Fitting a minibinder to a cyclophilin-like domain

How do you hold on to a surface where greasy and polar groups sit side by side? The target here, a cyclophilin-like domain-containing protein from Pseudomonadaceae, offers a patch of strands and loops that mixes tyrosine rings and a leucine with threonines, asparagines and acids. Covering the nonpolar parts also pushes water away from the polar ones, which then need new partners.

The target sequence: MRATWPGLLASMLVLGSYSTMNEAASASSLTENTGMWMTVGEQRFAITLSDNTAARALVALLPLTLDMNDLNRNEKYATLPRALPTQASKPGTIHNGDLMLYGPDTLVVFYTNFDSTYAYTRLGRVNDPARLAQVLGRRGVQVTFSQN

The starting binder, 64 residues long: QENLERQFFEYLRNRVSVSTEERYIMLQIARRLLDGDDDVDPSDYLTEEQITVLYEFIKEYQSQ

The predicted pose of the binder on its target:
Amino acid sequence: MRATWPGLLASMLVLGSYSTMNEAASASSLTENTGMWMTVGEQRFAITLSDNTAARALVALLPLTLDMNDLNRNEKYATLPRALPTQASKPGTIHNGDLMLYGPDTLVVFYTNFDSTYAYTRLGRVNDPARLAQVLGRRGVQVTFSQN
Amino acid sequence: QENLERQFFEYLRNRVSVSTEERYIMLQIARRLLDGDDDVDPSDYLTEEQITVLYEFIKEYQSQ
Repeated sequence: MRATWPGLLASMLVLGSYSTMNEAASASSLTENTGMWMTVGEQRFAITLSDNTAARALVALLPLTLDMNDLNRNEKYATLPRALPTQASKPGTIHNGDLMLYGPDTLVVFYTNFDSTYAYTRLGRVNDPARLAQVLGRRGVQVTFSQN
Repeated sequence: QENLERQFFEYLRNRVSVSTEERYIMLQIARRLLDGDDDVDPSDYLTEEQITVLYEFIKEYQSQ
């Protein structure tokens, strides 16, 4: 019988190598899968981050817990612990769930739709913002941002 | 007017030390007051010193 086990063990060793390489690649690709979570009490919102240097710099600060204040019943704001790179532009229309940076360090979460004349650096947006206003409320609120 | 932000920040720079966040808030409140919005109360957001500077600016801006 010439069943020399011709590839069984060798295939397992090769697959083992692929597994270790795949795990290393998966570790490297964790940055590809970094969405951001915004957590308020027991409620958690997924944020899709913008593909820019400011959003990547924000991720490098996570996790962050911020005491956010209310402005105009349409946004929550707080100062970040460090300045981020900026590329400010005027969005024209703000949408519910927009995540923006004013100047180098003022993080803003918008929870209504309105027209704005101000310039911001875009950081991302809340994926499903329908309940955002209700969850955030009209006063100061503690918000935690974390990697997913 | 598009120059309000620049004029206001130049005014603030010589009169009060404020963070980027504080300038942002003061600017938005200044805009609402200049637009005649009587629902805004600056004391909900600002210190007494900041309110004093804010109203001095508005008075001077409106005198132009």

Every structure and binding outcome below comes from computation, and none has been measured at the bench.

In the starting model, the binder's second helix lies across the site and makes most of the contacts, with help from E5 on the first helix and Y45 in a loop. A script picks the swaps, always in the binder. Each mutant is built on the best design so far, the incumbent, and is compared with it.

1. Compared with the incumbent, the binder carrying E21V and I25V shows a predicted loss of affinity. Both positions are on the second helix. E21 lies against target Y77 and T106 and hydrogen bonds to target T79, including its backbone. Valine keeps the packing but has no polar atoms in its side chain, and the bonds disappear. At position 25, valine reaches target L71 and Y77 just as isoleucine does. The missing bonds are the likelier cause, though the pair cannot settle that. The starting design stays.

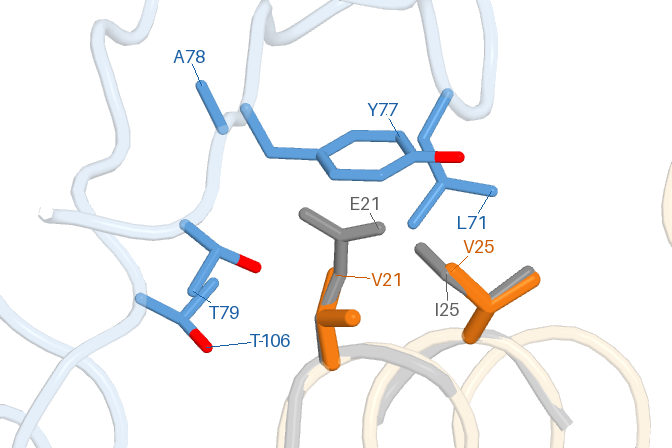
E21V and I25V near target L71, Y77, T79 and T106, with old side chains in gray, new ones in orange and target residues in blue. The close-ups each come from a single predicted structure, whose polar contacts are dashed; the discussion ignores those that don't recur across predictions.

2. In our computational screen, I25L with R32Q is predicted to weaken binding sharply. In the incumbent, I25 rests on target L71 and Y77, while R32, two helical turns along, hydrogen bonds to target N72. Leucine moves the branch point of the side chain outward, and glutamine is shorter than arginine and uncharged. Either could upset the fit, but the mutant has no reliable placement on the target, so there are no new contacts to inspect. Neither swap is kept.

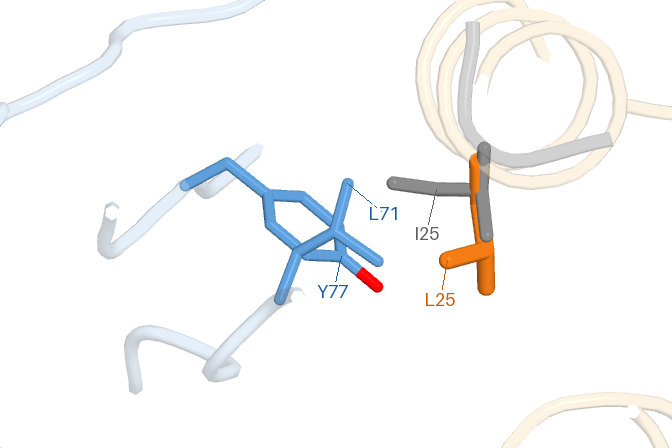
I25L beside target L71 and Y77.

3. Applied to this binder, E21K and Y24K are predicted to be highly detrimental. Y24 sits in the middle of the interface, touching target L71, E75, Y102 and Y120 and hydrogen bonding to E75 and Y120. A flexible lysine offers nothing like that broad ring and hydroxyl. The other lysine puts a hydrogen bond donor where E21 presents acceptors to target T79. The model cannot dock this mutant with confidence, plausibly because two well-connected residues go at once. The incumbent holds.

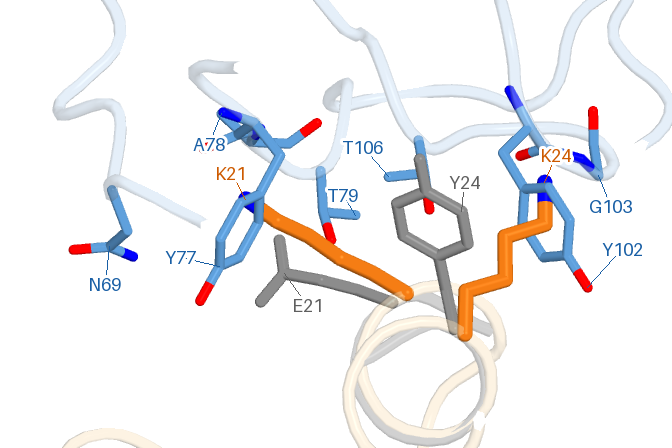
Y24K and E21K with target Y77, T79, Y102 and T106.

4. Our model estimates that F9M with I25M diminishes binding. F9, on the first helix, only grazes target Y102, and methionine there makes no lasting contact. M25 still meets target Y77 but lets go of L71, and binder E21 loses its hydrogen bond to the backbone of target T79. A long, unbranched side chain may seat the helix a little differently, although the swap at 9 could contribute too. Both are dropped.

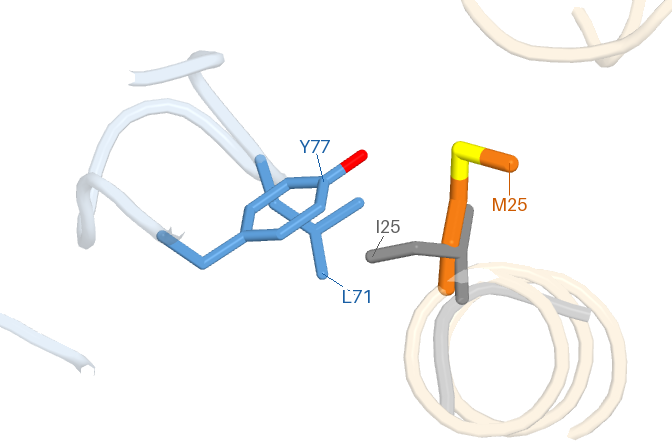
I25M next to target L71 and Y77.

5. For S17T with R31Q, predicted affinity goes up. Position 17 is in a binder loop, where neither serine nor threonine holds a contact with the target. At 31, on the second helix, arginine's hydrogen bond to target T117 gives way to a glutamine that just brushes target Y118. The visible gains are on the first helix, where E5 now lies against target Y118 and F9 against Y102. The binder may settle more closely on that side, but the local contacts do not explain why, and neither swap can claim the credit alone. Both enter the new incumbent.

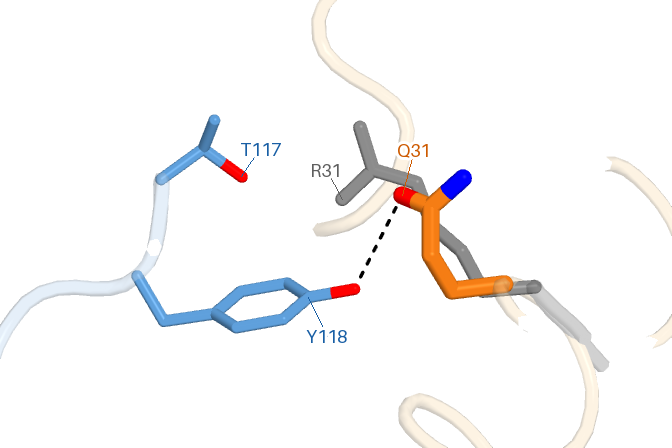
R31Q near target T117 and Y118.

6. Relative to the incumbent, the binder with L4R and L27P shows a large predicted drop in affinity. Position 4, on the first helix, stays clear of the target with either side chain. L27 leans on target Y118, a ring that proline hardly reaches. Proline also lacks the backbone NH that a mid-helix residue needs, so it may distort the second helix. That would fit the more distant losses: binder E5 and F9 give up their contacts with target Y102, and E21 comes off target T106. The mutant is set aside.

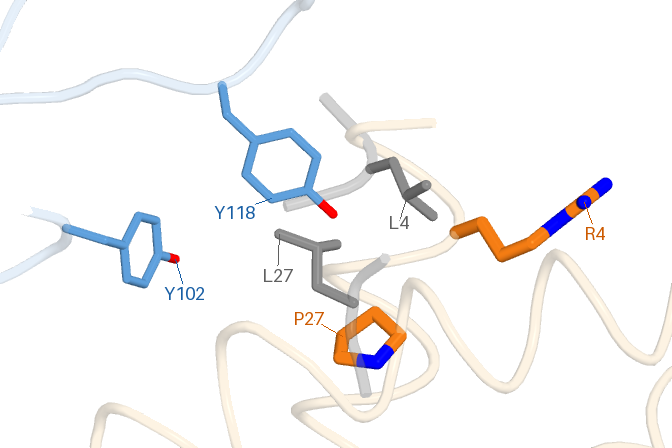
L27P and L4R with target Y102 and Y118.

7. The screen predicts that R32E greatly weakens binding. Arginine here hydrogen bonds to N72, in a target loop, and with glutamate the model finds no convincing bound arrangement. Since this swap comes alone, the result belongs to position 32. Glutamate is shorter, cannot donate a hydrogen bond, and brings negative charge toward a site that already includes target E75. Mutant 2 also removes this arginine and also fares badly, which fits a need for a long, positive donor. R32 stays.

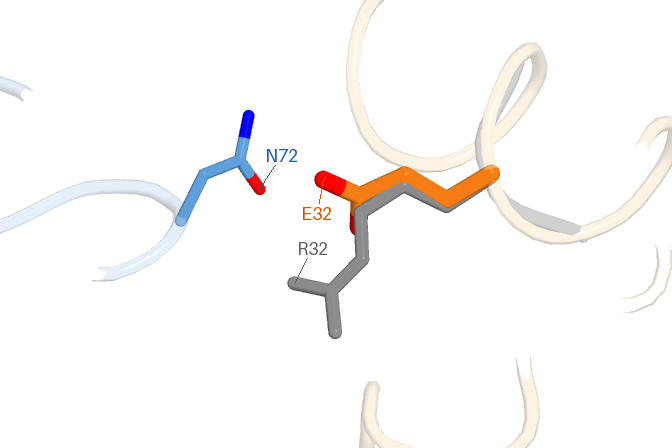
R32E beside target N72.

8. On its own, I25V is predicted to be beneficial for binding. Valine is isoleucine minus one carbon, with the same branch next to the backbone, and it still touches target L71 and Y77. The only other change is that binder E5 leaves target Y118, so the contacts do not account for the gain. Perhaps the smaller group fits more comfortably. The result also points to E21V as the trouble in mutant 1, although that mutant has a slightly different background. V25 joins the incumbent.

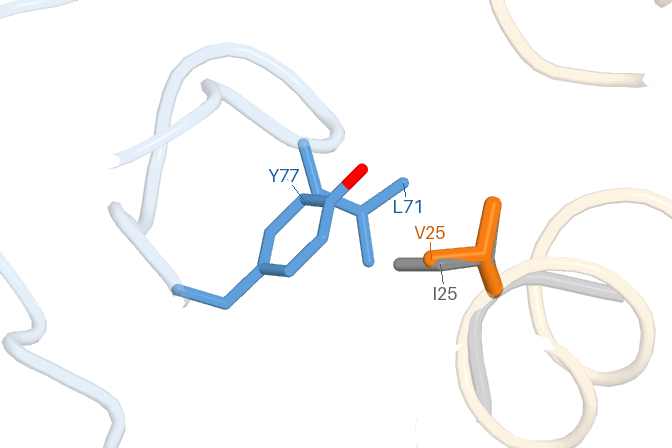
I25V with target L71 and Y77.

9. By our model's estimate, V25P cuts binding severely. Proline keeps both target partners, L71 and Y77, but its neighbors rearrange. Binder Y24 picks up target Y77 and T106, while T20 leaves target Y102. Binder E21 trades packing on target Y77 for packing on T79 and loses its bond to the T79 backbone. A helix strained by proline is a reasonable reading, and the new contacts evidently do not make up for the old ones. Valine remains.

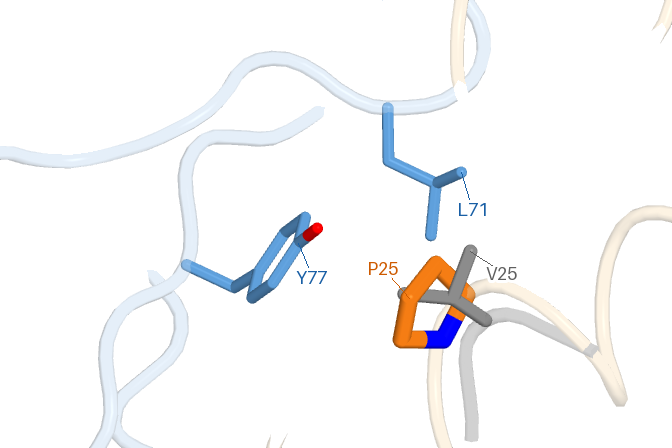
V25P against target L71 and Y77.

10. With Y24F and L27H, predicted affinity falls steeply. In the incumbent, Y24 is surrounded by target L71, E75, Y102, V108 and Y120. Phenylalanine keeps the ring but removes the hydroxyl that bonds to E75 and Y120, which could leave those groups covered and unpartnered. Histidine meanwhile puts a polar ring where leucine meets target Y118. No trustworthy complex emerges, and the damage cannot be divided between the swaps. The incumbent is unchanged.

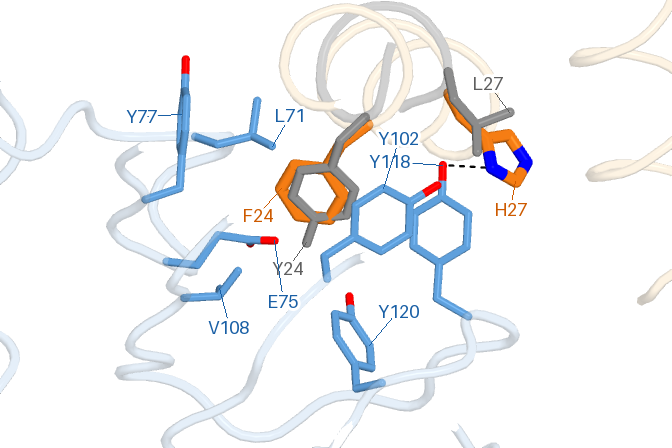
Y24F and L27H among target L71, E75, Y102, V108, Y118 and Y120.

11. Against the incumbent, the binder carrying E5I and Y24Q shows a major loss of predicted affinity. Isoleucine cannot reproduce the hydrogen bond from E5 to target Y102. Glutamine at 24 can form hydrogen bonds but has no ring to fill the space between target L71, Y102 and V108. The model again leaves the binder's position uncertain. Lysine, phenylalanine and glutamine results together suggest that position 24 needs both ring and hydroxyl, with the caveat that each comes with a second swap. Neither change survives.

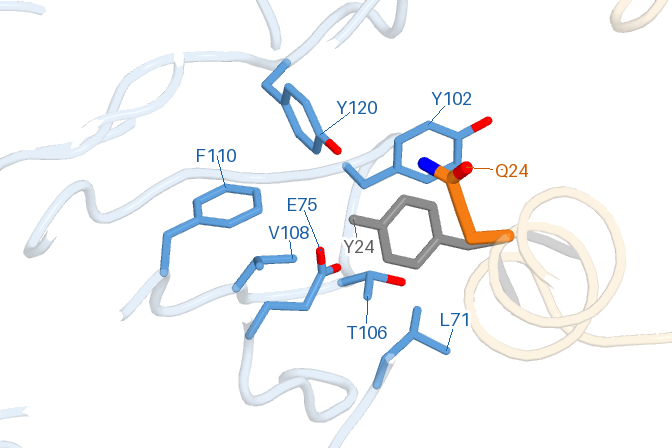
Y24Q with target L71, E75, Y102, V108 and Y120.

12. In the screen, T20N with Q28R is predicted to strengthen binding. T20, early in the second helix, simply rests on target Y102 and P104. Asparagine keeps P104 and uses its amide, both donor and acceptor, to bond with the target's Y102 backbone, D105 and T106. At 28, arginine preserves the packing on target L71 and Y118 and exchanges glutamine's hydrogen bond to N72 for a salt bridge with E75. Elsewhere, binder E5 regains target Y118, R32 adds packing on target N72, and V25 slips off target L71. Both swaps give polar target groups plausible partners, so either or both may be responsible. They go forward together.

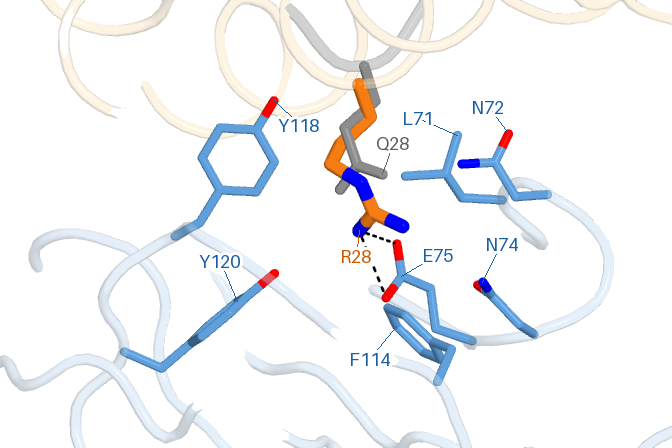
Q28R near target L71, N72, E75 and Y118.

13. Applied to the new incumbent, N20F and Q31L are predicted to do serious harm to binding. Phenylalanine still touches target P104 but forfeits asparagine's bonds to Y102, D105 and T106. Q31, which by now hydrogen bonds to target Y118, becomes a leucine that only presses against it. Binder Y45 also loses a bond to the backbone of target N72, while Q1 finds target T117. Replacing matched polar groups with greasy ones seems a poor trade here, and the mutant is discarded.

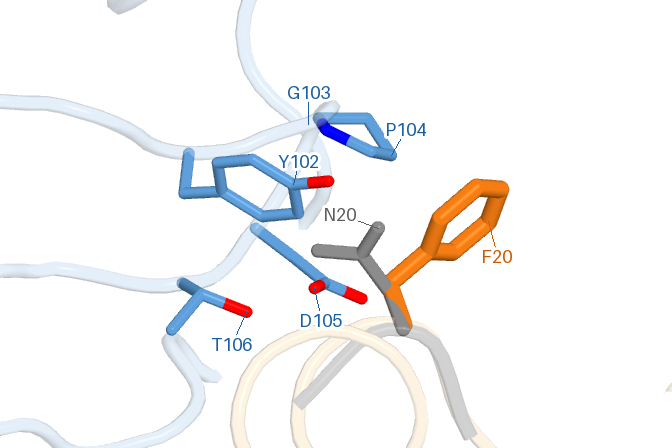
N20F beside target Y102, P104, D105 and T106.

14. The model estimates that R28E with Y45R diminishes binding drastically. Glutamate at 28 would face target E75, turning an attraction into a likely repulsion. In the binder's loop, Y45 covers target L71 and bonds to the backbone of N72, and arginine replaces its ring with a flexible, charged chain. Charge reversal is an appealing explanation, but no dependable docked structure is available to check it. The incumbent keeps its place.

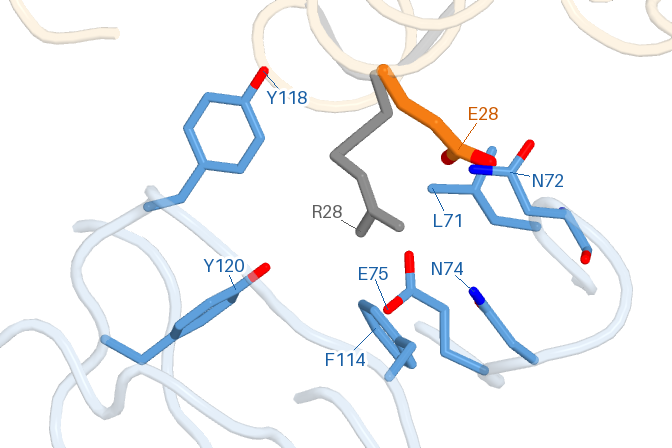
R28E with target L71, N72, E75 and Y118.

15. For E2M, predicted affinity is essentially flat. E2, near the start of the first helix, forms a salt bridge with K90 in a target loop, whereas methionine finds no stable partner. An ion pair at the edge of an interface competes with water and is often worth little, which may be the case here. With nothing gained, E2 is retained.

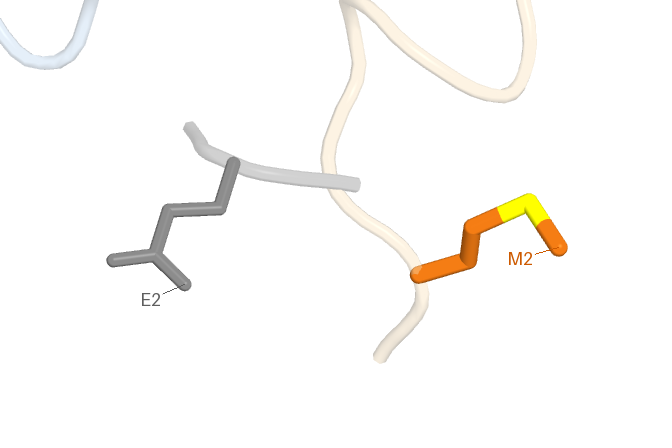
A close view of E2M.

16. Compared with the incumbent, the binder carrying R28L and Y45I shows about the same predicted affinity. Leucine loses the salt bridge to target E75 but keeps the packing on L71 and Y118. I45 only skims target L71 and Y77, without tyrosine's hydrogen bond, and binder V25 regains target L71. So neither the salt bridge nor Y45 is indispensable, at least in this combination. Nonpolar contact around target L71 may compensate for them. The tie leaves the incumbent in place.

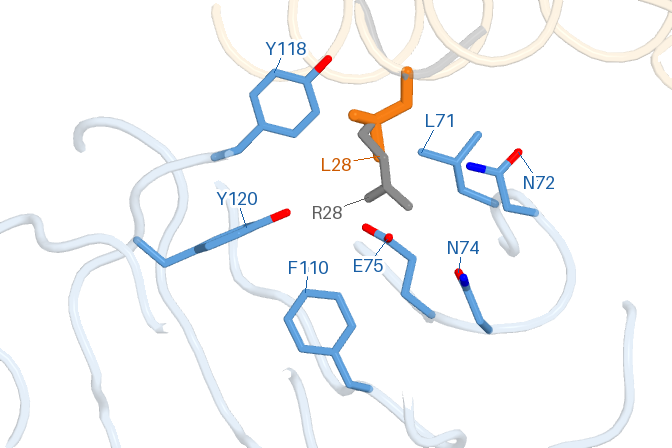
R28L near target L71, N72, E75 and Y118.

17. Our screen predicts that V25D with R28H weakens binding badly. Aspartate puts a charge where valine meets the ring of target Y77, and burying a charge without a partner is costly. Histidine, short and mostly neutral, may reproduce neither arginine's reach to target E75 nor its packing on L71 and Y118. These remain inferences, since the model cannot settle on a bound position for the mutant. Both swaps are left behind.

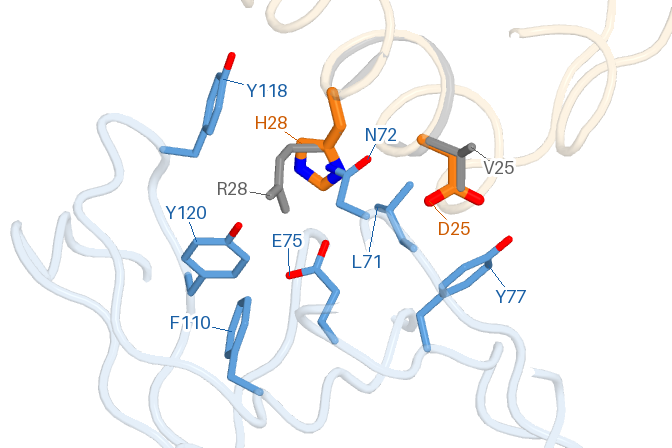
R28H and V25D with target L71, E75, Y77 and Y118.

18. As a single swap, V25L is predicted to be strongly detrimental. Leucine touches both target L71 and Y77, where the incumbent's valine touches only Y77. Yet binder E21 comes away from target T106, and Y45 loses its bond to the backbone of target N72. Bulk farther from the backbone may wedge the surfaces apart, an idea consistent with leucine in mutant 2, methionine in mutant 4 and the gain from trimming isoleucine. V25 stays.

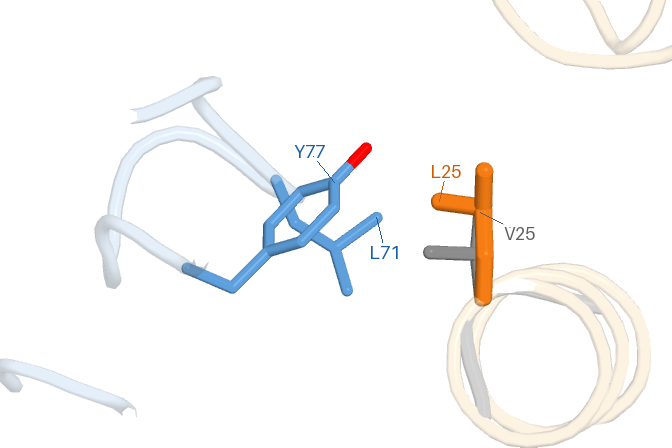
V25L against target L71 and Y77.

The best design overall is mutant 12, which carries S17T, T20N, I25V, Q28R and R31Q. It is predicted to bind far better than the starting design, and its interface is modelled with confidence.

The final sequence: QENLERQFFEYLRNRVTVSNEERYVMLRIAQRLLDGDDDVDPSDYLTEEQITVLYEFIKEYQSQ

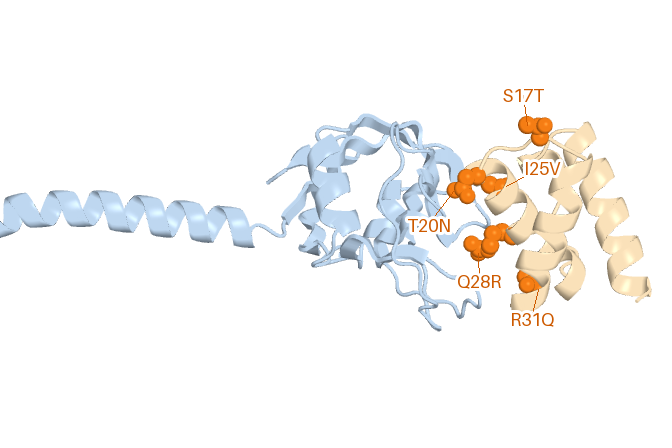
The whole final complex, with the target in pale blue, the binder in pale orange and side chains that differ from the start as orange spheres.

What does this target want from a binder? The predictions favor an unbroken second helix with a tyrosine at 24, its ring among target L71, Y102 and V108 and its hydroxyl paired with E75 and Y120. Toward one end, they favor polar partners: asparagine at 20 for the target's Y102 backbone, D105 and T106, and glutamate at 21 for target T79. Toward the other, they favor arginine at 32 for target N72. Position 25 does best with a small nonpolar side chain branched next to the backbone, and valine leads those tried.

Around target Y118, the favored arrangement is leucine at 27, glutamine at 31, and a residue at 28 that can also pack on target L71. Arginine does this while pairing with target E75, and leucine is tolerated alongside Y45I. Binder E5 and F9 support the interface at target Y102, while E2 and Y45 look more negotiable. The predictions argue against prolines in the second helix, leucine at 25 and glutamate at 32. On the less certain evidence of paired swaps, they also discourage acids at 25 or 28, greasy replacements at 20 or 21, and giving up the tyrosine at 24.